Designing a minibinder against Pseudomonas RimI

Our target is the ribosomal protein S18 acetylase RimI, from Pseudomonas.

Target sequence: MINDYAVEHILAGLGHEPPDEHWIEALNNDTHVLIRPLHAQDRQREFTFIQQLGAESFRTRFFGAMGQPQVSLLDQLMEVDHLNRLAYIAMVHENGQLTEVGISRYDATAGNPQCDCTVVVADRWQRQGLGTLLMGHLILAAKRNGFKTMMSVHQINNFGMHRLARSLGFHSRYPATGDDEIIYELDLSPTFG

Starting minibinder, 63 residues: MTDEETAQLLKDMTEDVRAFRRRLKEEFPDLSPKEAERIIHQFRKLYPEEKIGPGSPYKVSDR

The predicted pose of the binder on its target:
């Protein structure tokens, strides 16, 4: 039996083009960053970004990799429909070029009112407010797309992520199993006035 | 805009904002950091919305 969510997903995928939205935002050090939806032409940019991440950043952000990117992982990361799988890429000027310095994303199973999110910022660009900007835009996009809850799972000793999640209004809880992980949840339901 | 044009715009905006921030500190040394950031935000609005993008639909006024 085909449900309404399955039909909506199929139709959305058929007519879906990359959004034309973008923002130029200032980091805390006044560096300006372009944030926009991930597009197919960003494949090489994304590959280079992933290769340059430290091993610990890679493992904590790109679950399931054995310390280096795989072509299949890159294919998965580049597969977005801007509805149930959405990503924002952040780029700065470096040496006359646009260089990727961060990315935020959410993923959801079709029909699920909960999405799962991640955010990755290059080590040298951390603590400049980029994570907040990337997550802020992602949260607004998830609200716009009708999700009710945004969730992320992190290692309990990830203090930088804890500060970021709390500043964005996520609530924390511990899973019933897994003694070194913490779950962050954000209520995305509409707020009236 | 091309990637080249966008990179140049990012560079120019960074340089322009830094110069403006220096001028604010010199001419109005008693501004609080929060007041300065509100003024910097208005300065950035001088760039065309077509190039820097629209405001967030869920953003509230300055805090």
């Amino acid at each position: 039996m085909i449900n309404d969510y399955a039909v909506e997903h199929i139709l959305a995928g058929l007519g879906h083009e990359p959004p034309d939205e973008h923002w130029i935002e200032a980091l805390n050090n006044d560096t300006h960053v372009l944030i926009r939806p991930l597009h197919a032409q960003d494949r090489q940019r994304e590959f280079t970004f992933i290769q340059q991440l430290g091993a610990e950043s890679f493992r904590t952000r790109f679950f399931g990799a054995m310390g280096q990117p795989q072509v299949s992982l890159l294919d998965q990361l580049m597969e977005v429909d801007h509805l149930n799988r959405l990503a924002y890429i952040a780029m700065v000027h470096e040496n006359g070029q646009l260089t990727e310095v961060g990315i935020s994303r959410y993923d959801a199973t079709a029909g699920n009112p909960q999405c799962d999110c991640t955010v990755v910022v290059a080590d040298r660009w951390q603590r400049q407010g980029l994570g907040t900007l990337l997550m802020g835009h992602l949260i607004l996009a998830a609200k716009r797309n009708g999700f009710k809850t945004m969730m992320s799972v992190h290692q309990i000793n990830n203090f930088g992520m804890h500060r970021l999640a709390r500043s964005l209004g996520f609530h924390s809880r511990y899973p019933a199993t897994g003694d070194d992980e913490i779950i962050y949840e954000l209520d995305l339901s509409p707020t009236f006035g | 805009m091309t990637d080249e044009e966008t990179a140049q715009l990012l560079k120019d905006m960074t340089e322009d904002v830094r110069a403006f921030r220096r001028r604010l500190k010199e001419e109005f040394p008693d501004l609080s950091p929060k007041e300065a950031e509100r003024i910097i935000h208005q300065f950035r609005k001088l760039y065309p919305e077509e190039k820097i993008g629209p405001g967030s639909p869920y953003k509230v006024s300055d805090r």

Every structure and outcome here is a computational prediction, and none comes from an assay.

We begin with L10M/R18H/K51M. In the binder's first helix, L10 rests against target I24, H32, L34 and V92, while R18 touches D30 and hydrogen-bonds to T31 and the N29 backbone. K51, in the second helix, bonds through its backbone to target H22. The predicted call is much weaker binding than the start. The variant finds no reliable placement, and we cannot tell which mutation is responsible.

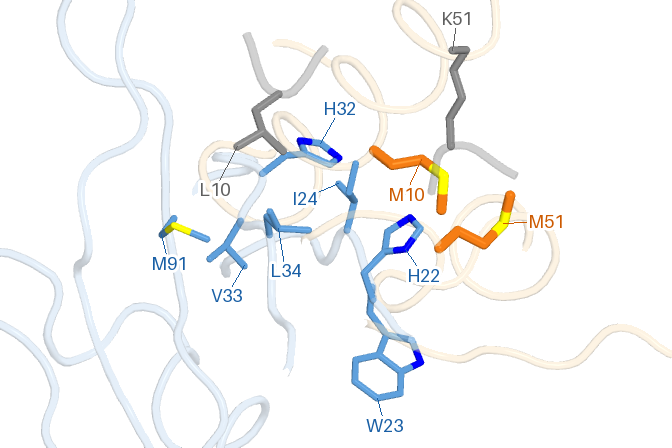
L10M and K51M overlaid on the earlier pose near target H22, I24, H32 and L34, with old side chains gray, new ones orange and target residues blue. Here and below, any dashes link polar atoms that lie close in one sampled model; the description keeps to bonds found in a majority of the models.

Now take L10K alone, replacing that same leucine among the target's I24, L34 and V92. Once lysine is in the sequence, predicted affinity is far lower. The binding pose becomes uncertain, probably because burying a charge among nonpolar side chains is costly.

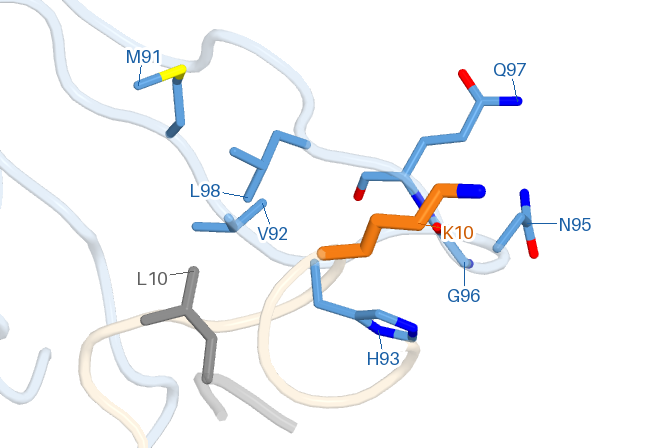
L10K overlaid on the earlier pose near target M91, V92, H93 and L98.

L10R/Y58F changes the leucine along with a binder loop tyrosine that touches target L140. The computed verdict is a large loss, with no dependable pose. Arginine may face the same difficulty as lysine, and we learn nothing separate about Y58F.

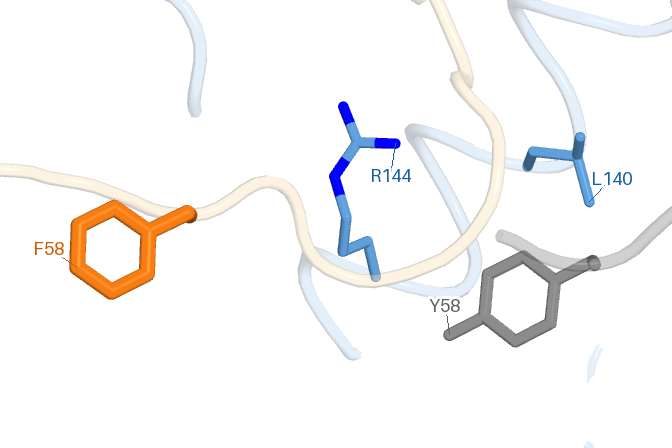
Y58F overlaid on the earlier pose beside target L140 and R144.

D3E/L10T pairs the leucine with D3, which forms a salt bridge to target R45 and touches L98. These mutations are predicted to make the binder much worse, again leaving its position unresolved. Glutamate preserves the charge, so I suspect the smaller, more polar threonine, though neither is tested alone.

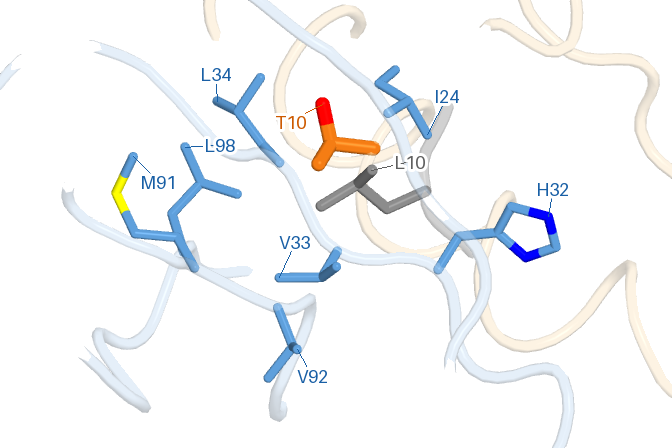
L10T overlaid on the earlier pose among target I24, H32, L34 and V92.

Next we look at T6Q/A7Y in the first helix, where T6 meets target L98, and A7 meets Q97 and L98. The prediction is sharply reduced binding, without a trustworthy pose. Tyrosine may crowd the space alanine occupied, or glutamine may be too long and polar for its neighbour.

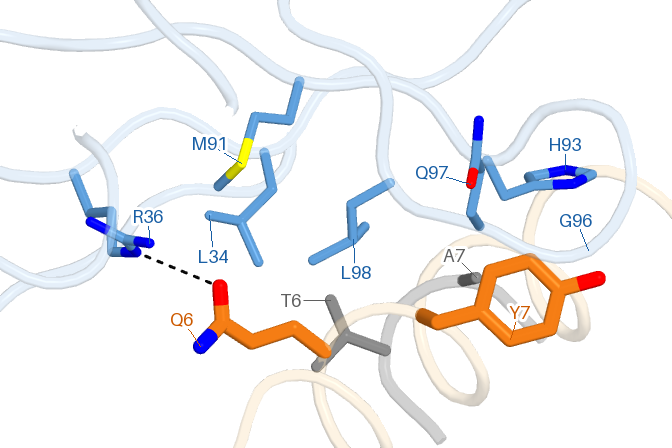
T6Q and A7Y near target L34, H93, Q97 and L98.

M13F changes a binder methionine lying against target I24 and H32. With phenylalanine there, expected affinity falls a long way. No convincing complex emerges, perhaps because a rigid ring cannot follow a surface that flexible methionine can.

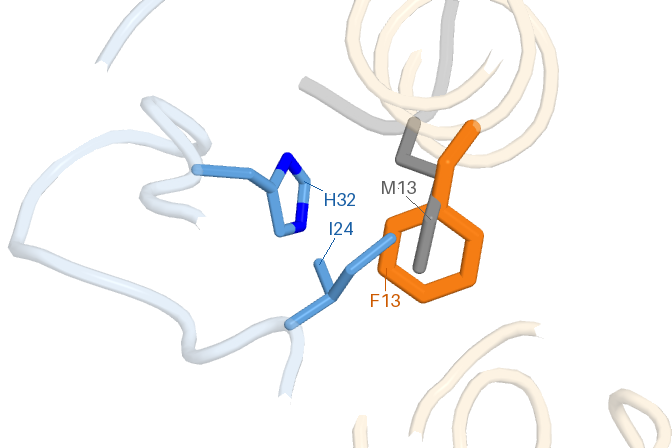
M13F beside target I24 and H32.

T6I returns to the threonine that touches target L98. The predicted verdict is a gain, so this becomes the running best. Isoleucine keeps L98 and also reaches L34. It is branched like threonine but trades the hydroxyl for more hydrocarbon, which plausibly suits these leucines.

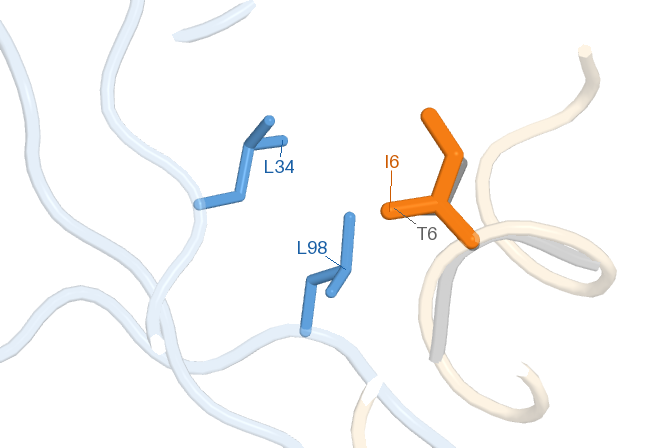
T6I beside target L34 and L98.

On that background comes P48V/Y58F. P48, in the second helix, has no lasting target contact, and Y58 now sits against target G136, L140 and L168. The pair is predicted to make the design bind better, and we carry both forward. V48 touches target I24, while F58 occupies a different patch, at H22, I24 and L34. Binder R44 gains a salt bridge to D30 but loses a bond to the I24 backbone, and binder L10 leaves I24 and L34. Losing the hydroxyl may let the ring settle on a nonpolar surface, and removing proline may steady the helix, but we cannot divide the credit.

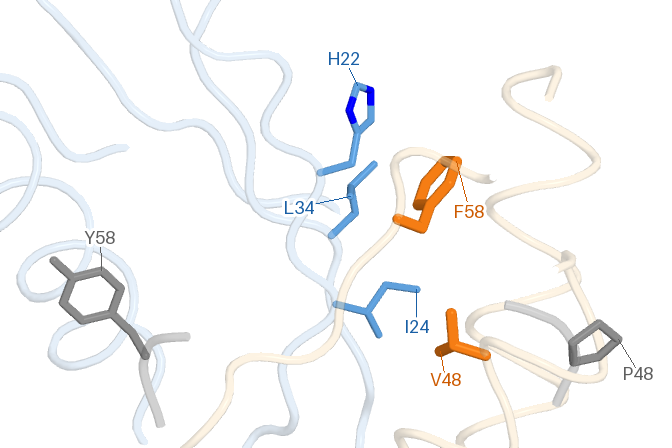
P48V and Y58F near target H22, I24 and L34, with the old binder overlaid on the new pose.

Consider K25R/I52L/P57K. Binder K25 makes no persistent contact, I52 only grazes target I24, and P57 leans on H22. The predicted call is enhanced binding, making this the running best. K57 still meets H22, while neither R25 nor L52 engages the target steadily. The contacts do not explain the improvement.

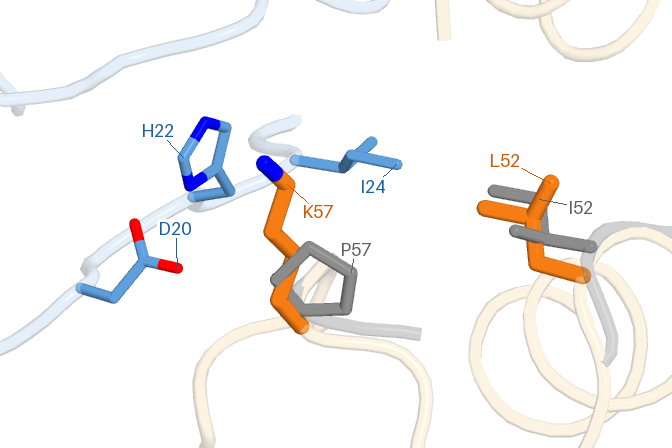
P57K and I52L near target D20, H22 and I24.

R18L replaces the arginine that touches target D30 and hydrogen-bonds to T31 and the N29 backbone. With leucine in place, predicted affinity is about the same, and we keep arginine. L18 retains only the D30 contact. The lost bonds may be worth little because water can satisfy the same groups.

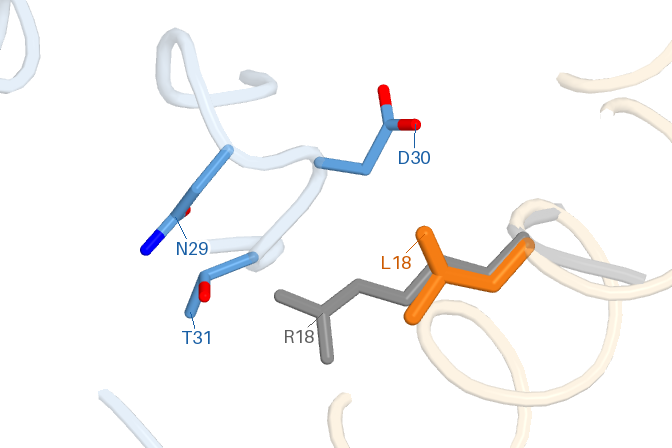
R18L beside target N29, D30 and T31.

K59I changes a loop residue that lies on target W23 and pairs its backbone with those of H22 and I24. The computed verdict is neutral, so the running best stands. Isoleucine preserves all of these interactions, which suggests that the backbone matters more here than the charge.

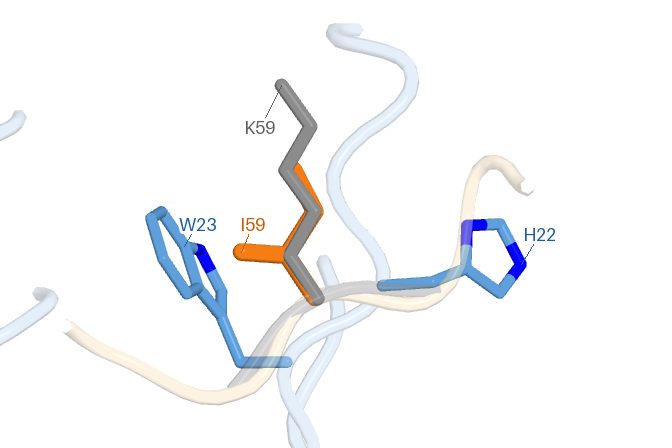
K59I beside target H22 and W23.

Further along the loop is S61V, where serine touches target W23 and hydrogen-bonds to E25. The variant is predicted to bind much as before, and serine stays. Valine contacts both residues without the hydrogen bond, so extra packing may offset what is lost.

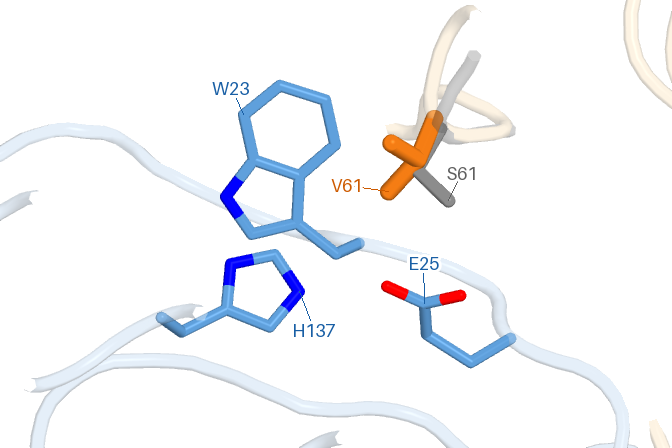
S61V near target W23, E25 and H137.

Back in the first helix, we look at A7V/L10Y. In the running best, A7 touches target H93 and L98, and L10 touches H32, V33 and V92. The prediction is greatly reduced binding. V7 adds target G96 and Q97, and Y10 trades V92 for I24 and L34. However, binder I6 leaves L34, and T14 loses both T31 and its bond to the H32 backbone. The added bulk probably displaces the helix, so new contacts come at the expense of existing ones.

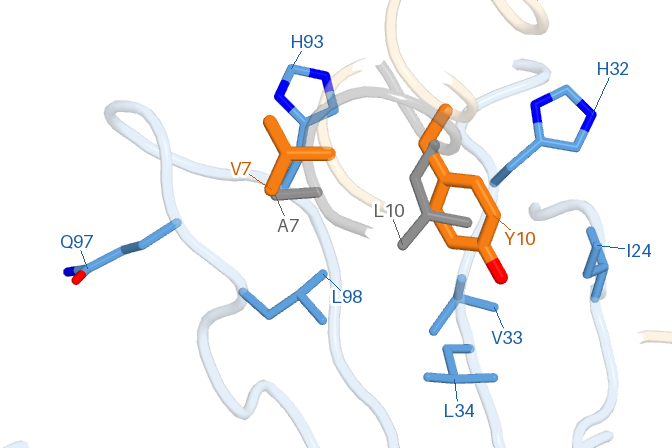
A7V and L10Y near target I24, H32, L34, H93 and L98.

I6L/A7E/R44Q involves both helices. I6 sits on target L34 and L98, and A7 on H93 and L98. R44 touches A26, forms a salt bridge with D30 and hydrogen-bonds to H32. With these mutations, expected affinity is much lower. L6 keeps its partners, and E7 reaches G96 and Q97 and bonds to H93, but Q44 retains only the H32 bond. The missing salt bridge and a bulky charge at position 7 are both plausible causes.

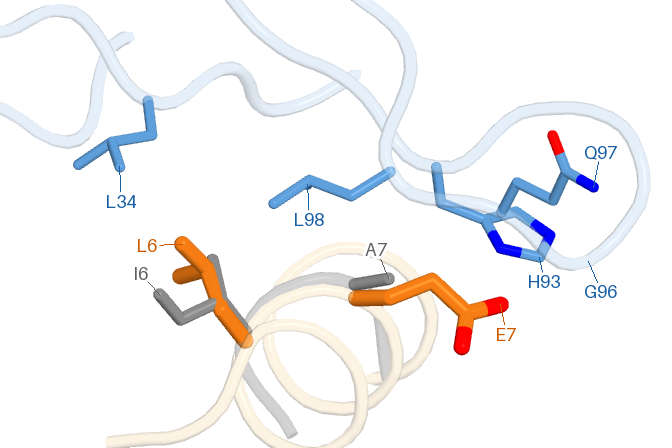
A7E and I6L near target L34, H93, Q97 and L98.

R21L replaces the first-helix arginine that also forms a salt bridge with target D30. The predicted verdict is a loss. Leucine hardly reaches D30, and binder R18 loses touch with it too. Since this mutation comes alone, it is good evidence that the charge pairing helps.

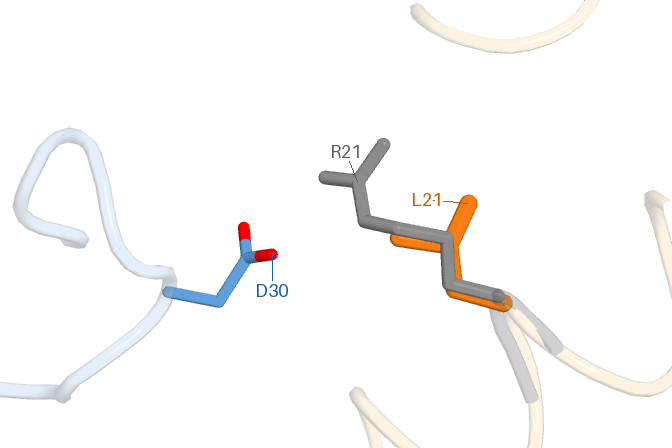
R21L beside target D30.

In D3E/I6L/V17E, we change the aspartate paired with target R45, the isoleucine on L34 and L98, and a valine resting on H32. These are predicted to make the design bind far worse. E3 and L6 preserve their contacts. E17 hydrogen-bonds to H32 but brings a negative charge close to D30. Binder R44 loses D30 and A26, and R18 loses its bond to T31. Repulsion from E17 is the likeliest explanation, although it is not isolated.

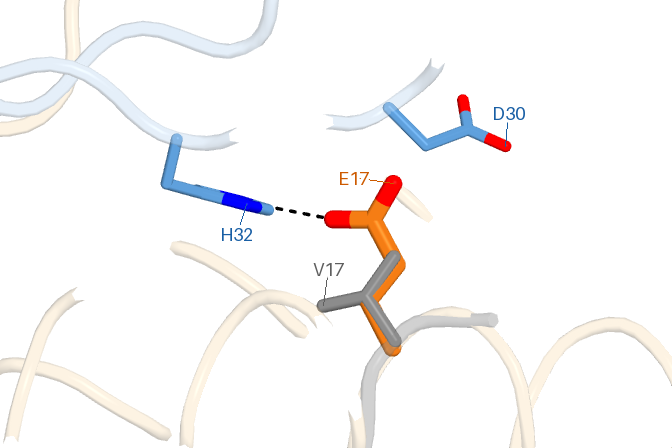
V17E beside target D30 and H32.

Now we look at L10A, shortening the leucine that meets target H32, V33 and V92. The predicted call is a steep drop in binding. Alanine reaches only H32. Binder D3 swaps its salt bridge from R45 to R36 and leaves L98, while I6 leaves L34. Leucine's bulk seems to hold this end of the helix in position.

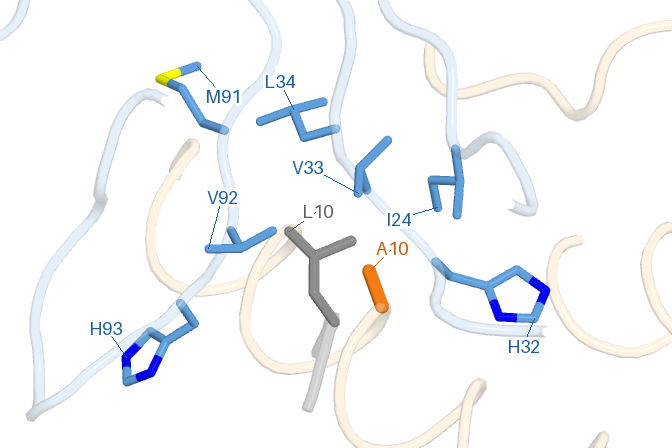
L10A among target H32, V33, L34 and V92.

L10A/F58Y/S61D combines that mutation with two in the loop, where F58 lies on target H22, I24 and L34, and S61 touches W23 and bonds to E25. Once they are in the sequence, predicted affinity is far lower. A10 again reaches only H32, and binder D3 again moves to R36. Y58 keeps the ring's contacts and adds W23, while D61 puts a like charge beside E25. That repulsion may hurt, but L10A alone already produces a large predicted loss.

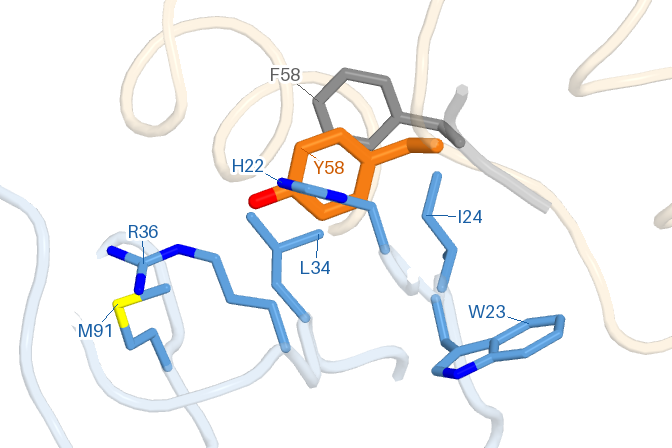
F58Y near target H22, W23, I24 and L34.

The best design overall therefore carries T6I/K25R/P48V/I52L/P57K/Y58F. It has a confidently modelled interface and is predicted to bind far better than the start.

Final sequence: MTDEEIAQLLKDMTEDVRAFRRRLREEFPDLSPKEAERIIHQFRKLYVEEKLGPGSKFKVSDR

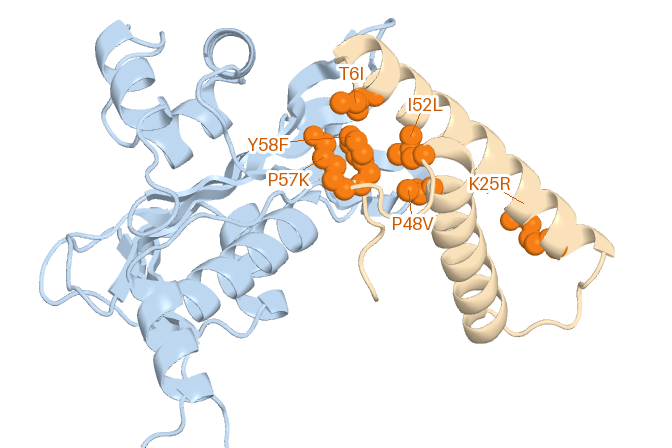
The final complex, with the target pale blue, the binder pale orange and side chains that differ from the start shown as orange spheres.

So what does this target want? The predictions favor a first helix that lays well-fitted nonpolar side chains across the target's strands. Leucine at binder position 10 is central, since every variant replacing it fares far worse, and lysine or alanine does so alone. They favor isoleucine at 6 against target L34 and L98, and methionine over phenylalanine at 13. Keeping alanine at 7 looks prudent, although larger residues appear only in combinations. The best design also retains D3 paired with target R45, and T14 bonded to H32.

Around target D30, the predictions favor positive charge, with arginine at binder position 21 and probably at 44, and an uncharged valine at 17. Position 18 tolerates leucine. In the loop, they favor F58 on target H22, I24 and L34, introduced together with V48, and a backbone at 59 that pairs with H22 and I24. The side chains at 59 and 61 allow some freedom. The things to avoid are charge or lost bulk at position 10, oversized side chains along the first helix's contact face and, more tentatively, acidic residues beside target D30 or E25.